# Editing an antibody Fv against an acyl carrier protein

The target is an acyl carrier protein from Streptosporangiaceae: MDESRASIAAVISCTVAQVTGRESPREDPHLNLLDDFGVDSLALLEVVEILEKRFQVTIPDEDTGQMRTLGDLMSVLQRLTDPTSLRHR

The starting binder, with its heavy chain (HC) and light chain (LC) each numbered sequentially: VH: QVHLQQSGAELLRPGTSVKMSCKASGYDFTDGPIGWTKQRPGHGLEWIGDINPEFGIINYNEKFKGKATLTADKSSSTAYMQFSSLTSEDSAIYYCARNDYYGISSGRDYYWGQGTSVTVSS VL: DIILTQDELSNPVTSGESVSISCRSSKSLEGRLGRQFLNWFLQRPGQSPQLLIYLASNRASGVSDRFSGSGSGTDFTLEISRVKAEDVGVYYCQQDRENPYTFGGGTKLEIK

Here is the predicted structure of the unmutated complex.
């Protein structure tokens, strides 16, 4: 999963750029989605919807409602794409 | 231009297996999943599953679990589907298809291969 | 599994007429953004399916404006205005809201 963390970060950055029309964000997990990337509530839902299709997962509404940083998105996707977690689903 | 080129028609005996291919060109093969769909006359269209070539994530229609095996080879930009223990019920046309990037693009499309005809006869 | 039901057209259609094709879903196809995960495909004789409409109402690239989609939740409609010979084939609705993705049984369009 550590090797795929970089791939997940790249896909998230590309998706944020698609939704916001801005340059791809730095892949710093501490950056704030709203303050640093302009990802408001509607943009976040769009980012999540795209990521669900690109990763072939369902992101729970609870996780979406708690997302504040790039790292929050990365952590949720790492969990949902982890083969061990897919086994328990 | 996005293009999906499928392998040629197969005539097979019951109890054997087949592996068919779907070679992609005109886009980055690792960008998004490729799906597979079965079409038999009188039975419409049945989605079999999809595979994400970048992350190896595979979703199967439960009906085809154990029957179908999806794989992808990034180096050749080719997706594969293997069917095992063939029966006459497996005689069909099999399509691969790619949904374009889902997002804010106004030009989203589905790109279908030409189909691979499989005939299973005794 | 989500079941999609398509009605048959009762008669062949006269060239130049408008036709409506229905698709009903056993479960809502609405996502959290209100997008409707319902697509329409045309399969012409001897060809692969071709996307016409995605997300219930958006025309795919290169598709004539004679095609329009509408509906939400469980009830969806494809409208074809000024039907032409090139529109002959089978129209399928398909949902990609949840696994397994499923197709309607198809609606055959014939021109007299």
């Amino acid at each position: 999963m550590d090797e795929s963390r970089a791939s997940i970060a790249a896909v998230i950055s590309c998706t944020v750029a698609q939704v916001t029309g801005r340059e791809s964000p730095r892949e710093d997990p501490h950056l704030n989605l709203l303050d640093d990337f302009g990802v408001d509530s509607l943009a976040l839902l769009e980012v999540v919807e795209i990521l669900e299709k690109r990763f072939q997962v369902t992101i729970p509404d609870e996780d979406t409602g708690q997302m504040r940083t790039l790292g929050d998105l990365m952590s949720v996707l790492q969990r949902l794409t982890d083969p061990t977690s897919l086994r328990h689903r | 231009q996005v293009h999906l080129q499928q392998s040629g028609a197969e005539l097979l005996r019951p109890g054997t297996s087949v592996k068919m291919s779907c070679k992609a060109s005109g886009y980055d093969f690792t960008d998004g999943p490729i799906g597979w769909t079965k079409q038999r006359p009188g039975h419409g269209l049945e989605w079999i599953g999809d595979i994400n070539p970048e992350f190896g994530i595979i979703n199967y229609n439960e009906k085809f679990k154990g029957k179908a095996t999806l794989t992808a080879d990034k180096s050749s930009s080719t997706a594969y589907m293997q069917f095992s223990s063939l029966t006459s019920e497996d005689s069909a046309i099999y399509y691969c298809a790619r949904n374009d990037y889902y997002g804010i693009s106004s030009g989203r499309d589905y790109y279908w291969g030409q189909g691979t005809s499989v005939t299973v006869s005794s | 599994d989500i079941i999609l039901t398509q009605d048959e057209l009762s008669n062949p259609v006269t060239s130049g007429e408008s036709v409506s094709i229905s698709c009903r879903s056993s479960k809502s196809l609405e996502g959290r953004l209100g997008r409707q995960f319902l697509n329409w495909f045309l399969q012409r004789p001897g060809q692969s399916p071709q996307l016409l409409i995605y997300l219930a109402s958006n025309r795919a690239s290169g598709v004539s404006d004679r095609f329009s989609g509408s509906g939400s939740g469980t009830d969806f409609t494809l409208e074809i205005s000024r039907v032409k010979a090139e529109d002959v084939g089978v129209y399928y609705c398909q949902q990609d809201r949840e696994n397994p993705y499923t197709f309607g049984g198809g609606t055959k369009l014939e021109i007299k």

All structures and effects here are computed, so a prediction, not an assay, decides each outcome.

## The heavy-chain loops and their neighbors

HC Tyr102, in CDR-H3, rests against the target's helical Ile50 and Lys53. Does HC p.Tyr102Thr damage the interface? No, binding is predicted to hold, and the starting design remains the running best. Threonine only grazes target Gln18, Ile50 and Arg54, but HC Tyr101 now meets Lys53, perhaps compensating for the missing ring.

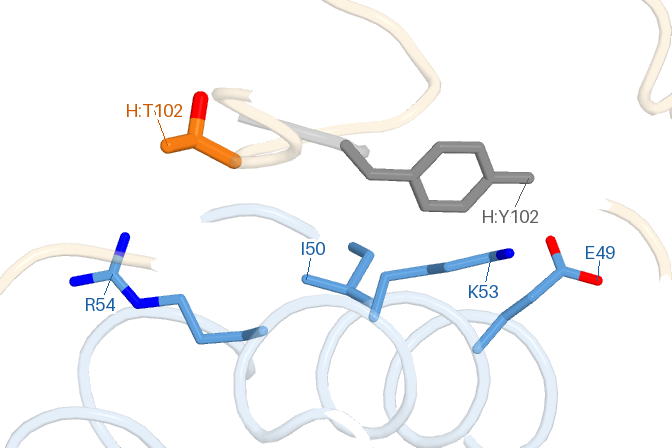
HC p.Tyr102Thr near target Glu49, Ile50, Lys53 and Arg54, with the old side chain gray, the new one orange and target residues blue. In every panel, a dashed line is a polar contact in that particular model; the text counts only contacts that most of the models share.

In CDR-H2, HC Ile51 brushes target Gln56, while HC Phe55 lies against target Ser7, Ile8 and Phe55. Does HC p.Ile51Gln/p.Phe55Leu reduce affinity? No, predicted affinity seems steady, and the running best stays. The glutamine makes no lasting contact, while leucine meets target Ser7, Val11 and Phe55. An aliphatic side chain apparently can cover this largely greasy patch too.

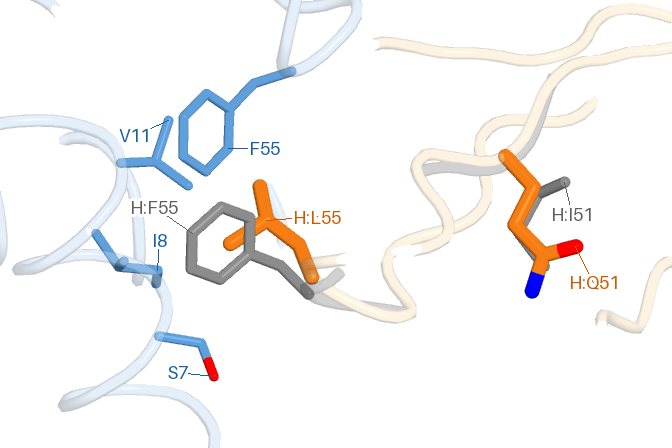
HC p.Ile51Gln/p.Phe55Leu with target Ser7, Ile8, Val11 and Phe55, the old binder overlaid on the new pose.

HC Ile104 in CDR-H3 skims target Gln18, and LC Asp96 in CDR-L3 hydrogen-bonds through its backbone to target Lys53. Should HC p.Ile104Trp/LC p.Asp96Glu be considered a gain-of-binding variant? No, it is predicted to be neutral and is set aside. Tryptophan leans on target Arg54 without evident benefit. Glutamate keeps the bond to Lys53, as suits a contact made by the main chain.

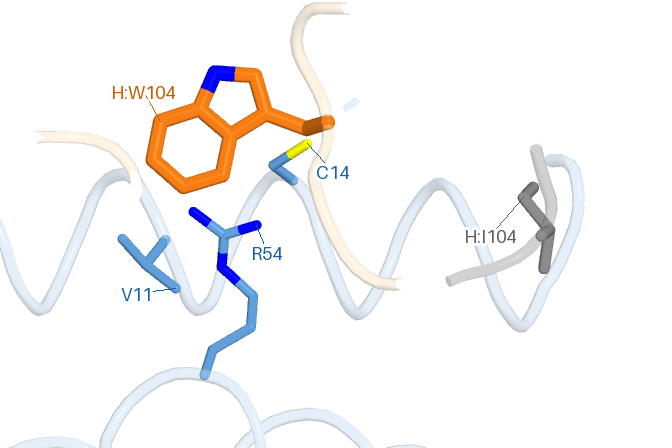
HC p.Ile104Trp with target Val11, Cys14 and Arg54, the old binder overlaid on the new pose.

HC Tyr101, also in CDR-H3, has no stable target contact in the running best. Is HC p.Tyr101Phe predicted to be an improvement? No, it is roughly equal and is not kept. Phenylalanine finds no partner either, so removing the hydroxyl probably costs the interface nothing.

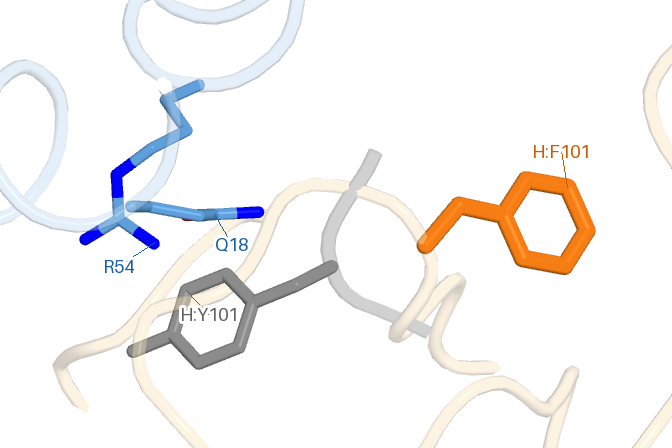
HC p.Tyr101Phe with target Gln18 and Arg54.

This trial returns to HC Tyr102, which sits against target Ile50 and Lys53. In which direction does HC p.Tyr102Gln push binding? Nowhere; predicted binding stays put, as does the running best. Glutamine makes a backbone hydrogen bond to target Gln18, while HC Tyr101 covers Ile50 and Lys53 and hydrogen-bonds to target Glu49. As with threonine, the neighboring ring seems to fill in.

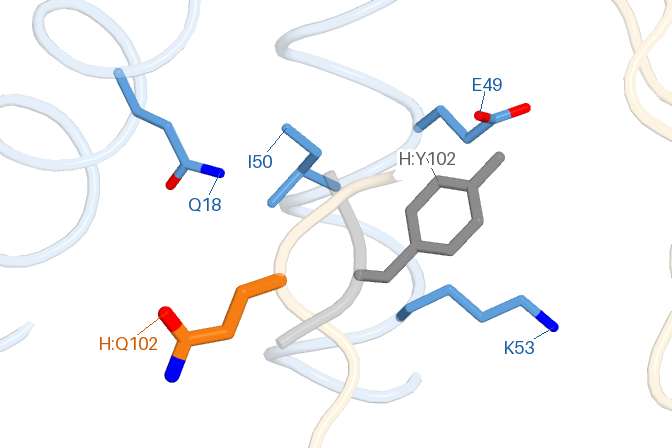
HC p.Tyr102Gln with target Gln18, Glu49, Ile50 and Lys53.

## CDR-L1 and the heavy chain across the target helix

LC Leu33, in CDR-L1, lies on the target helix at Leu45, Glu46 and Glu49. Does LC p.Leu33Val damage the interface? No, it is predicted to benefit binding, and the variant becomes the running best. Valine keeps Leu45 and Glu46 but trades Glu49 for target Leu42. The shorter side chain plausibly fits better beside the two leucines, exchanging a charged neighbor for a hydrophobic one.

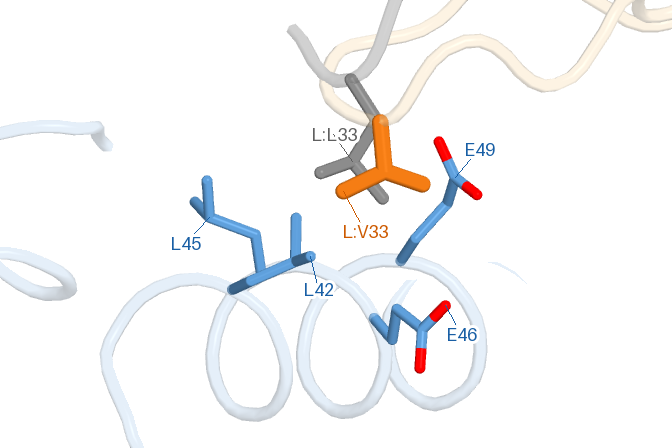
LC p.Leu33Val with target Leu42, Leu45, Glu46 and Glu49.

HC Asn52 in CDR-H2 hydrogen-bonds to the backbone of target Arg54 and, through its own backbone, to target Gln56. LC Phe37 in CDR-L1 lies across target Glu49 and Lys53. Does HC p.Asn52Arg/LC p.Phe37Lys reduce affinity? Yes, predicted affinity falls sharply, and the pair is dropped. The complex cannot be modelled with confidence, so the new contacts are unknown. Arginine may be too long for asparagine's close bonding, and both edits add positive charge near basic target residues, but neither can be blamed alone.

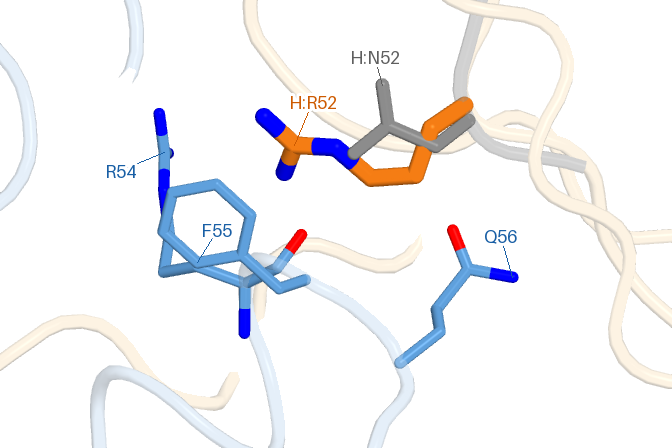
HC p.Asn52Arg with target Arg54, Phe55 and Gln56, the variant overlaid on the earlier design's pose.

The next trial pairs HC Ile51, at the fringe of target Gln56, with LC Phe37, which covers target Glu49 and Lys53. Should HC p.Ile51Phe/LC p.Phe37Leu count as a gain-of-binding variant? No, it is predicted to lose binding and is discarded. Position 51 stays marginal, while leucine hardly reaches Glu49 and misses Lys53. Losing a flat ring over those long side chains is the likelier cause, though the edits are not separated.

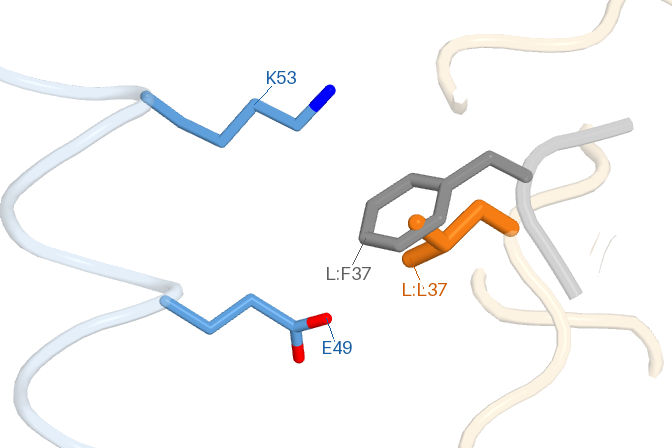
LC p.Phe37Leu with target Glu49 and Lys53.

In the running best, HC Ile104 touches target Val11, Cys14 and Arg54, and LC Phe37 still spans Glu49 and Lys53. Is HC p.Ile104Arg/LC p.Phe37Lys predicted to be an improvement? No, it is a step backward and is not kept. Arginine hydrogen-bonds to target Ser7 and touches Val11, but sits near the like-charged Arg54. Lysine forms a salt bridge with Glu49 while LC Arg35 loses its own. Repulsion, the missing ring and competition for Glu49 could all contribute.

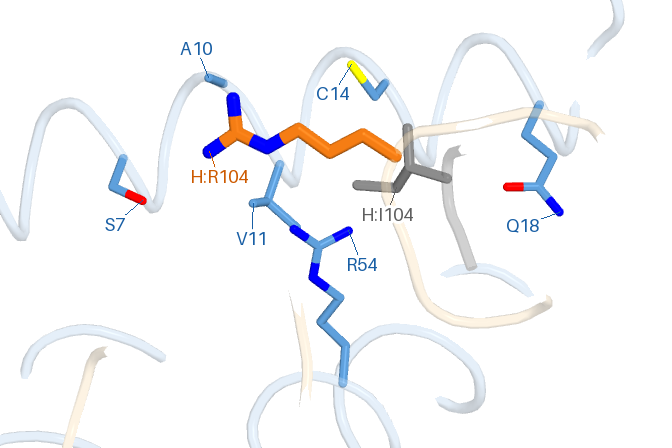
HC p.Ile104Arg with target Ser7, Ala10, Val11, Cys14, Gln18 and Arg54.

## Around target Glu49 and the Gln56 loop

HC Ile57 in CDR-H2 contacts target Phe55, Gln56, Thr81 and Leu86, with a backbone hydrogen bond to Gln56. LC Asn99 in CDR-L3 has no steady partner. In which direction does HC p.Ile57Pro/LC p.Asn99His push binding? Upward, by a large predicted margin, making this the running best. Proline touches only target Val57, while histidine hydrogen-bonds to Gln56, which loses its bonds to HC Asp50 and Asn52. LC Arg32 gains contacts with target Val48 and Glu49. Histidine's longer reach and proline's rigidity may favor a better seating, but the credit cannot be divided.

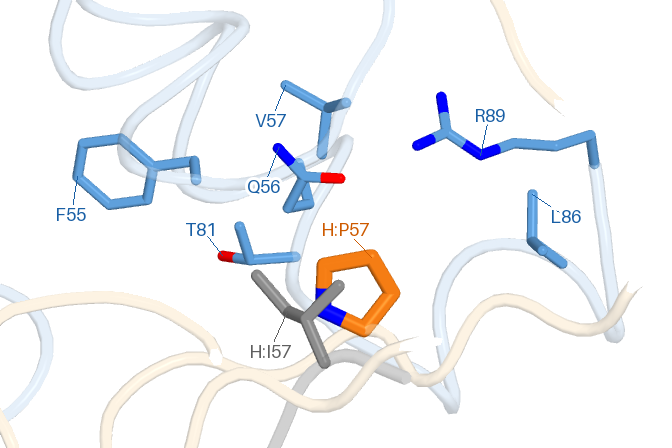
HC p.Ile57Pro with target Phe55, Gln56, Val57, Thr81, Leu86 and Arg89.

LC Gly31, in CDR-L1, only just reaches target Glu49. Does LC p.Gly31Phe damage the interface? Yes, predicted binding suffers badly, and glycine stays. The ring presses against target Glu49 and Glu52, and elsewhere HC Arg98 comes near the like-charged target Arg54. A bulky hydrophobe probably suits this acidic surface poorly, and the loop may need glycine's flexibility to position LC Arg32.

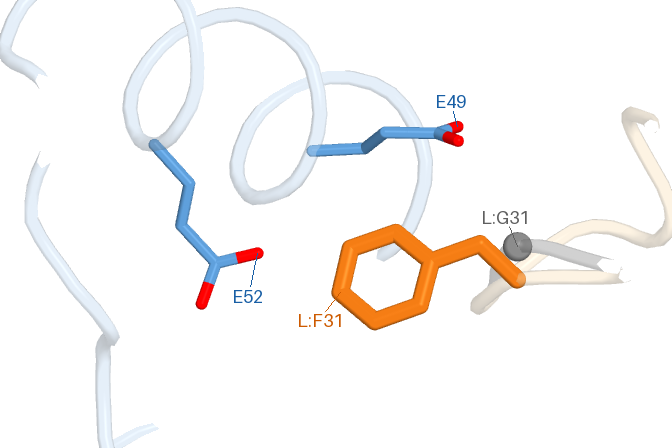
LC p.Gly31Phe with target Glu49 and Glu52.

HC Pro33, in CDR-H1, rests on target Gln56. Does HC p.Pro33Leu reduce affinity? Yes, predicted affinity decreases, so proline is retained. Leucine still touches Gln56, but HC Phe55 loses target Val11, and LC Arg32 no longer lies against target Val48 and Glu49. These distant losses suggest that the larger side chain shifts the whole fit.

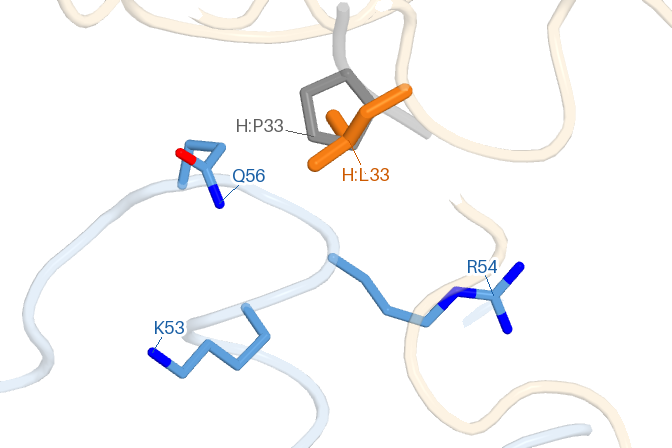
HC p.Pro33Leu with target Lys53, Arg54 and Gln56.

HC Tyr101 now leans on target Lys53. Should HC p.Tyr101Asn be considered a gain-of-binding variant? No, the prediction is neutral, and the running best stands. Asparagine has no lasting contact, while the backbone of LC Arg97 picks up a hydrogen bond to Lys53. Together with the phenylalanine trial, this suggests the position contributes little here.

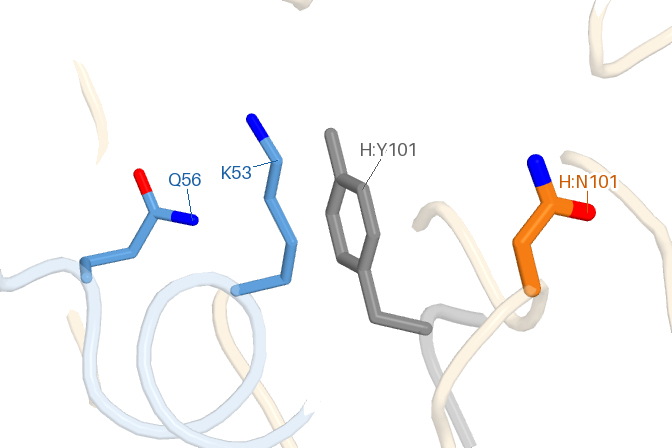
HC p.Tyr101Asn with target Lys53 and Gln56.

## The hydrophobic patches and their edges

HC Arg108 in CDR-H3 makes no steady contact, while LC Val33 sits against target Leu42, Leu45 and Glu46. Is HC p.Arg108Tyr/LC p.Val33Leu predicted to be an improvement? No, it is a step backward and is dropped. Tyrosine merely brushes target Lys53. Leucine swaps Leu42 for Glu49 again, and LC Arg32 loses contacts with Val48 and Glu49, despite new polar bonds from the heavy chain. This agrees with the earlier preference for valine, although the tyrosine may share responsibility.

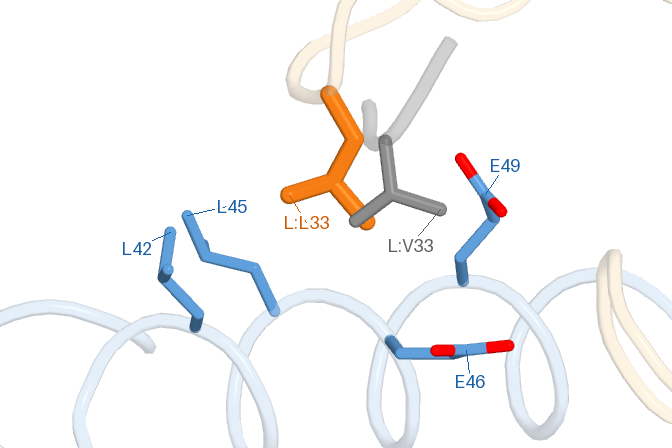
LC p.Val33Leu with target Leu42, Leu45, Glu46 and Glu49.

HC Ile104 has no consistent partner in the current running best. In which direction does HC p.Ile104Val push binding? Nowhere; predicted binding is about level, so isoleucine remains. Valine touches target Arg54, as tryptophan did, again without clear gain. This position seems peripheral and tolerant of hydrophobic side chains of different sizes.

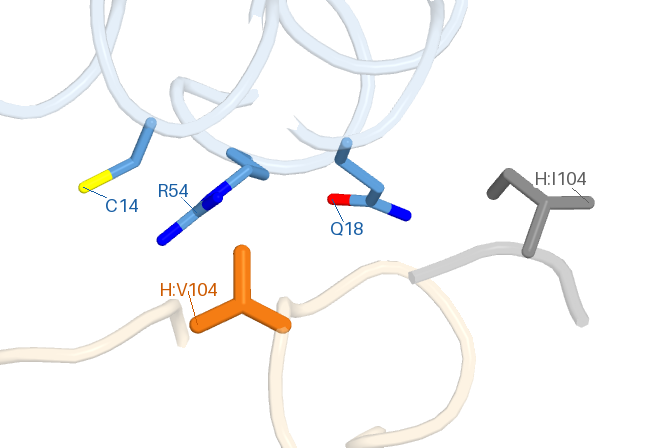
HC p.Ile104Val with target Cys14, Gln18 and Arg54, the old binder overlaid on the new pose.

In CDR-H2, HC Glu54 grazes target Ser7, and HC Pro57 touches target Val57. Does HC p.Glu54Gln/p.Pro57Val damage the interface? No, it is predicted to benefit binding and becomes the running best. Glutamine hydrogen-bonds to Ser7, while valine keeps Val57 and also reaches target Thr81 and Leu86. A neutral amide suits a serine hydroxyl, and the branched side chain covers more nonpolar surface, so either edit or both may explain the gain.

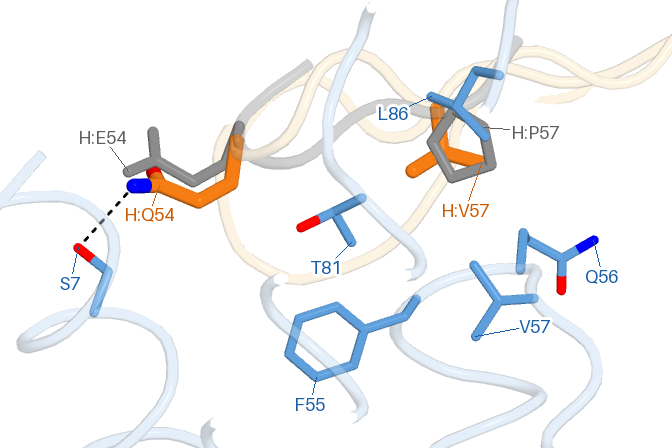
HC p.Glu54Gln/p.Pro57Val with target Ser7, Phe55, Gln56, Val57, Thr81 and Leu86.

## What this target wants from a binder

The best design overall carries HC p.Glu54Gln/p.Ile57Val and LC p.Leu33Val/p.Asn99His. It is predicted to bind far better than the start, with a confidently modelled interface.

Its sequence is: VH: QVHLQQSGAELLRPGTSVKMSCKASGYDFTDGPIGWTKQRPGHGLEWIGDINPQFGVINYNEKFKGKATLTADKSSSTAYMQFSSLTSEDSAIYYCARNDYYGISSGRDYYWGQGTSVTVSS VL: DIILTQDELSNPVTSGESVSISCRSSKSLEGRVGRQFLNWFLQRPGQSPQLLIYLASNRASGVSDRFSGSGSGTDFTLEISRVKAEDVGVYYCQQDREHPYTFGGGTKLEIK

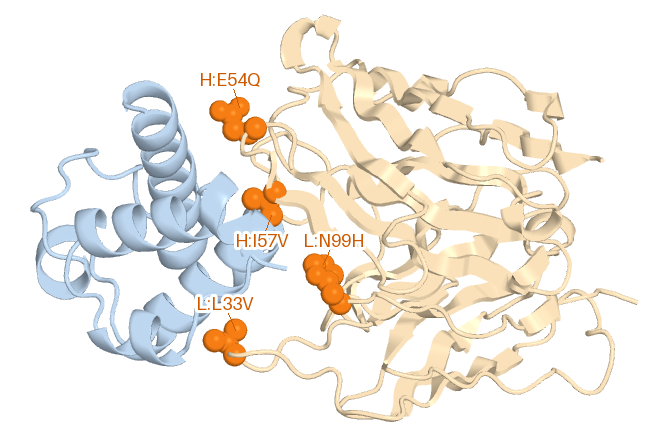
The whole final complex, with the target pale blue, the binder pale orange and side chains that differ from the start as orange spheres.

On the target's acidic face, the predictions favor a CDR-L1 that combines positive charge with compact packing. LC Arg32 forms salt bridges with target Glu52 and Asp61, and LC Arg35 with Glu46 and Glu49, though neither was edited. LC 33 favors a small hydrophobe beside target Leu42 and Leu45, and LC 31 favors glycine. LC 37 appears to want its aromatic ring, although every replacement came with another edit.

Around target Gln56, the predictions favor compact HC Pro33 and hydrogen-bonding partners: LC His99 and Tyr101 reach its side chain, while HC Asn52 and Asn59 bond to the backbone of target Arg54 and Gln56, respectively. The best design also offers target Ser7 an amide at HC 54, with hydrophobes at HC 55 for target Ile8 and Phe55 and at HC 57 for target Val57, Thr81 and Leu86. HC 101, 102 and 104 tolerate several replacements.

The predictions argue against extra bulk at LC 31 or HC 33 and, less certainly, against removing the ring at LC 37 or adding positive charge near target Lys53 and Arg54.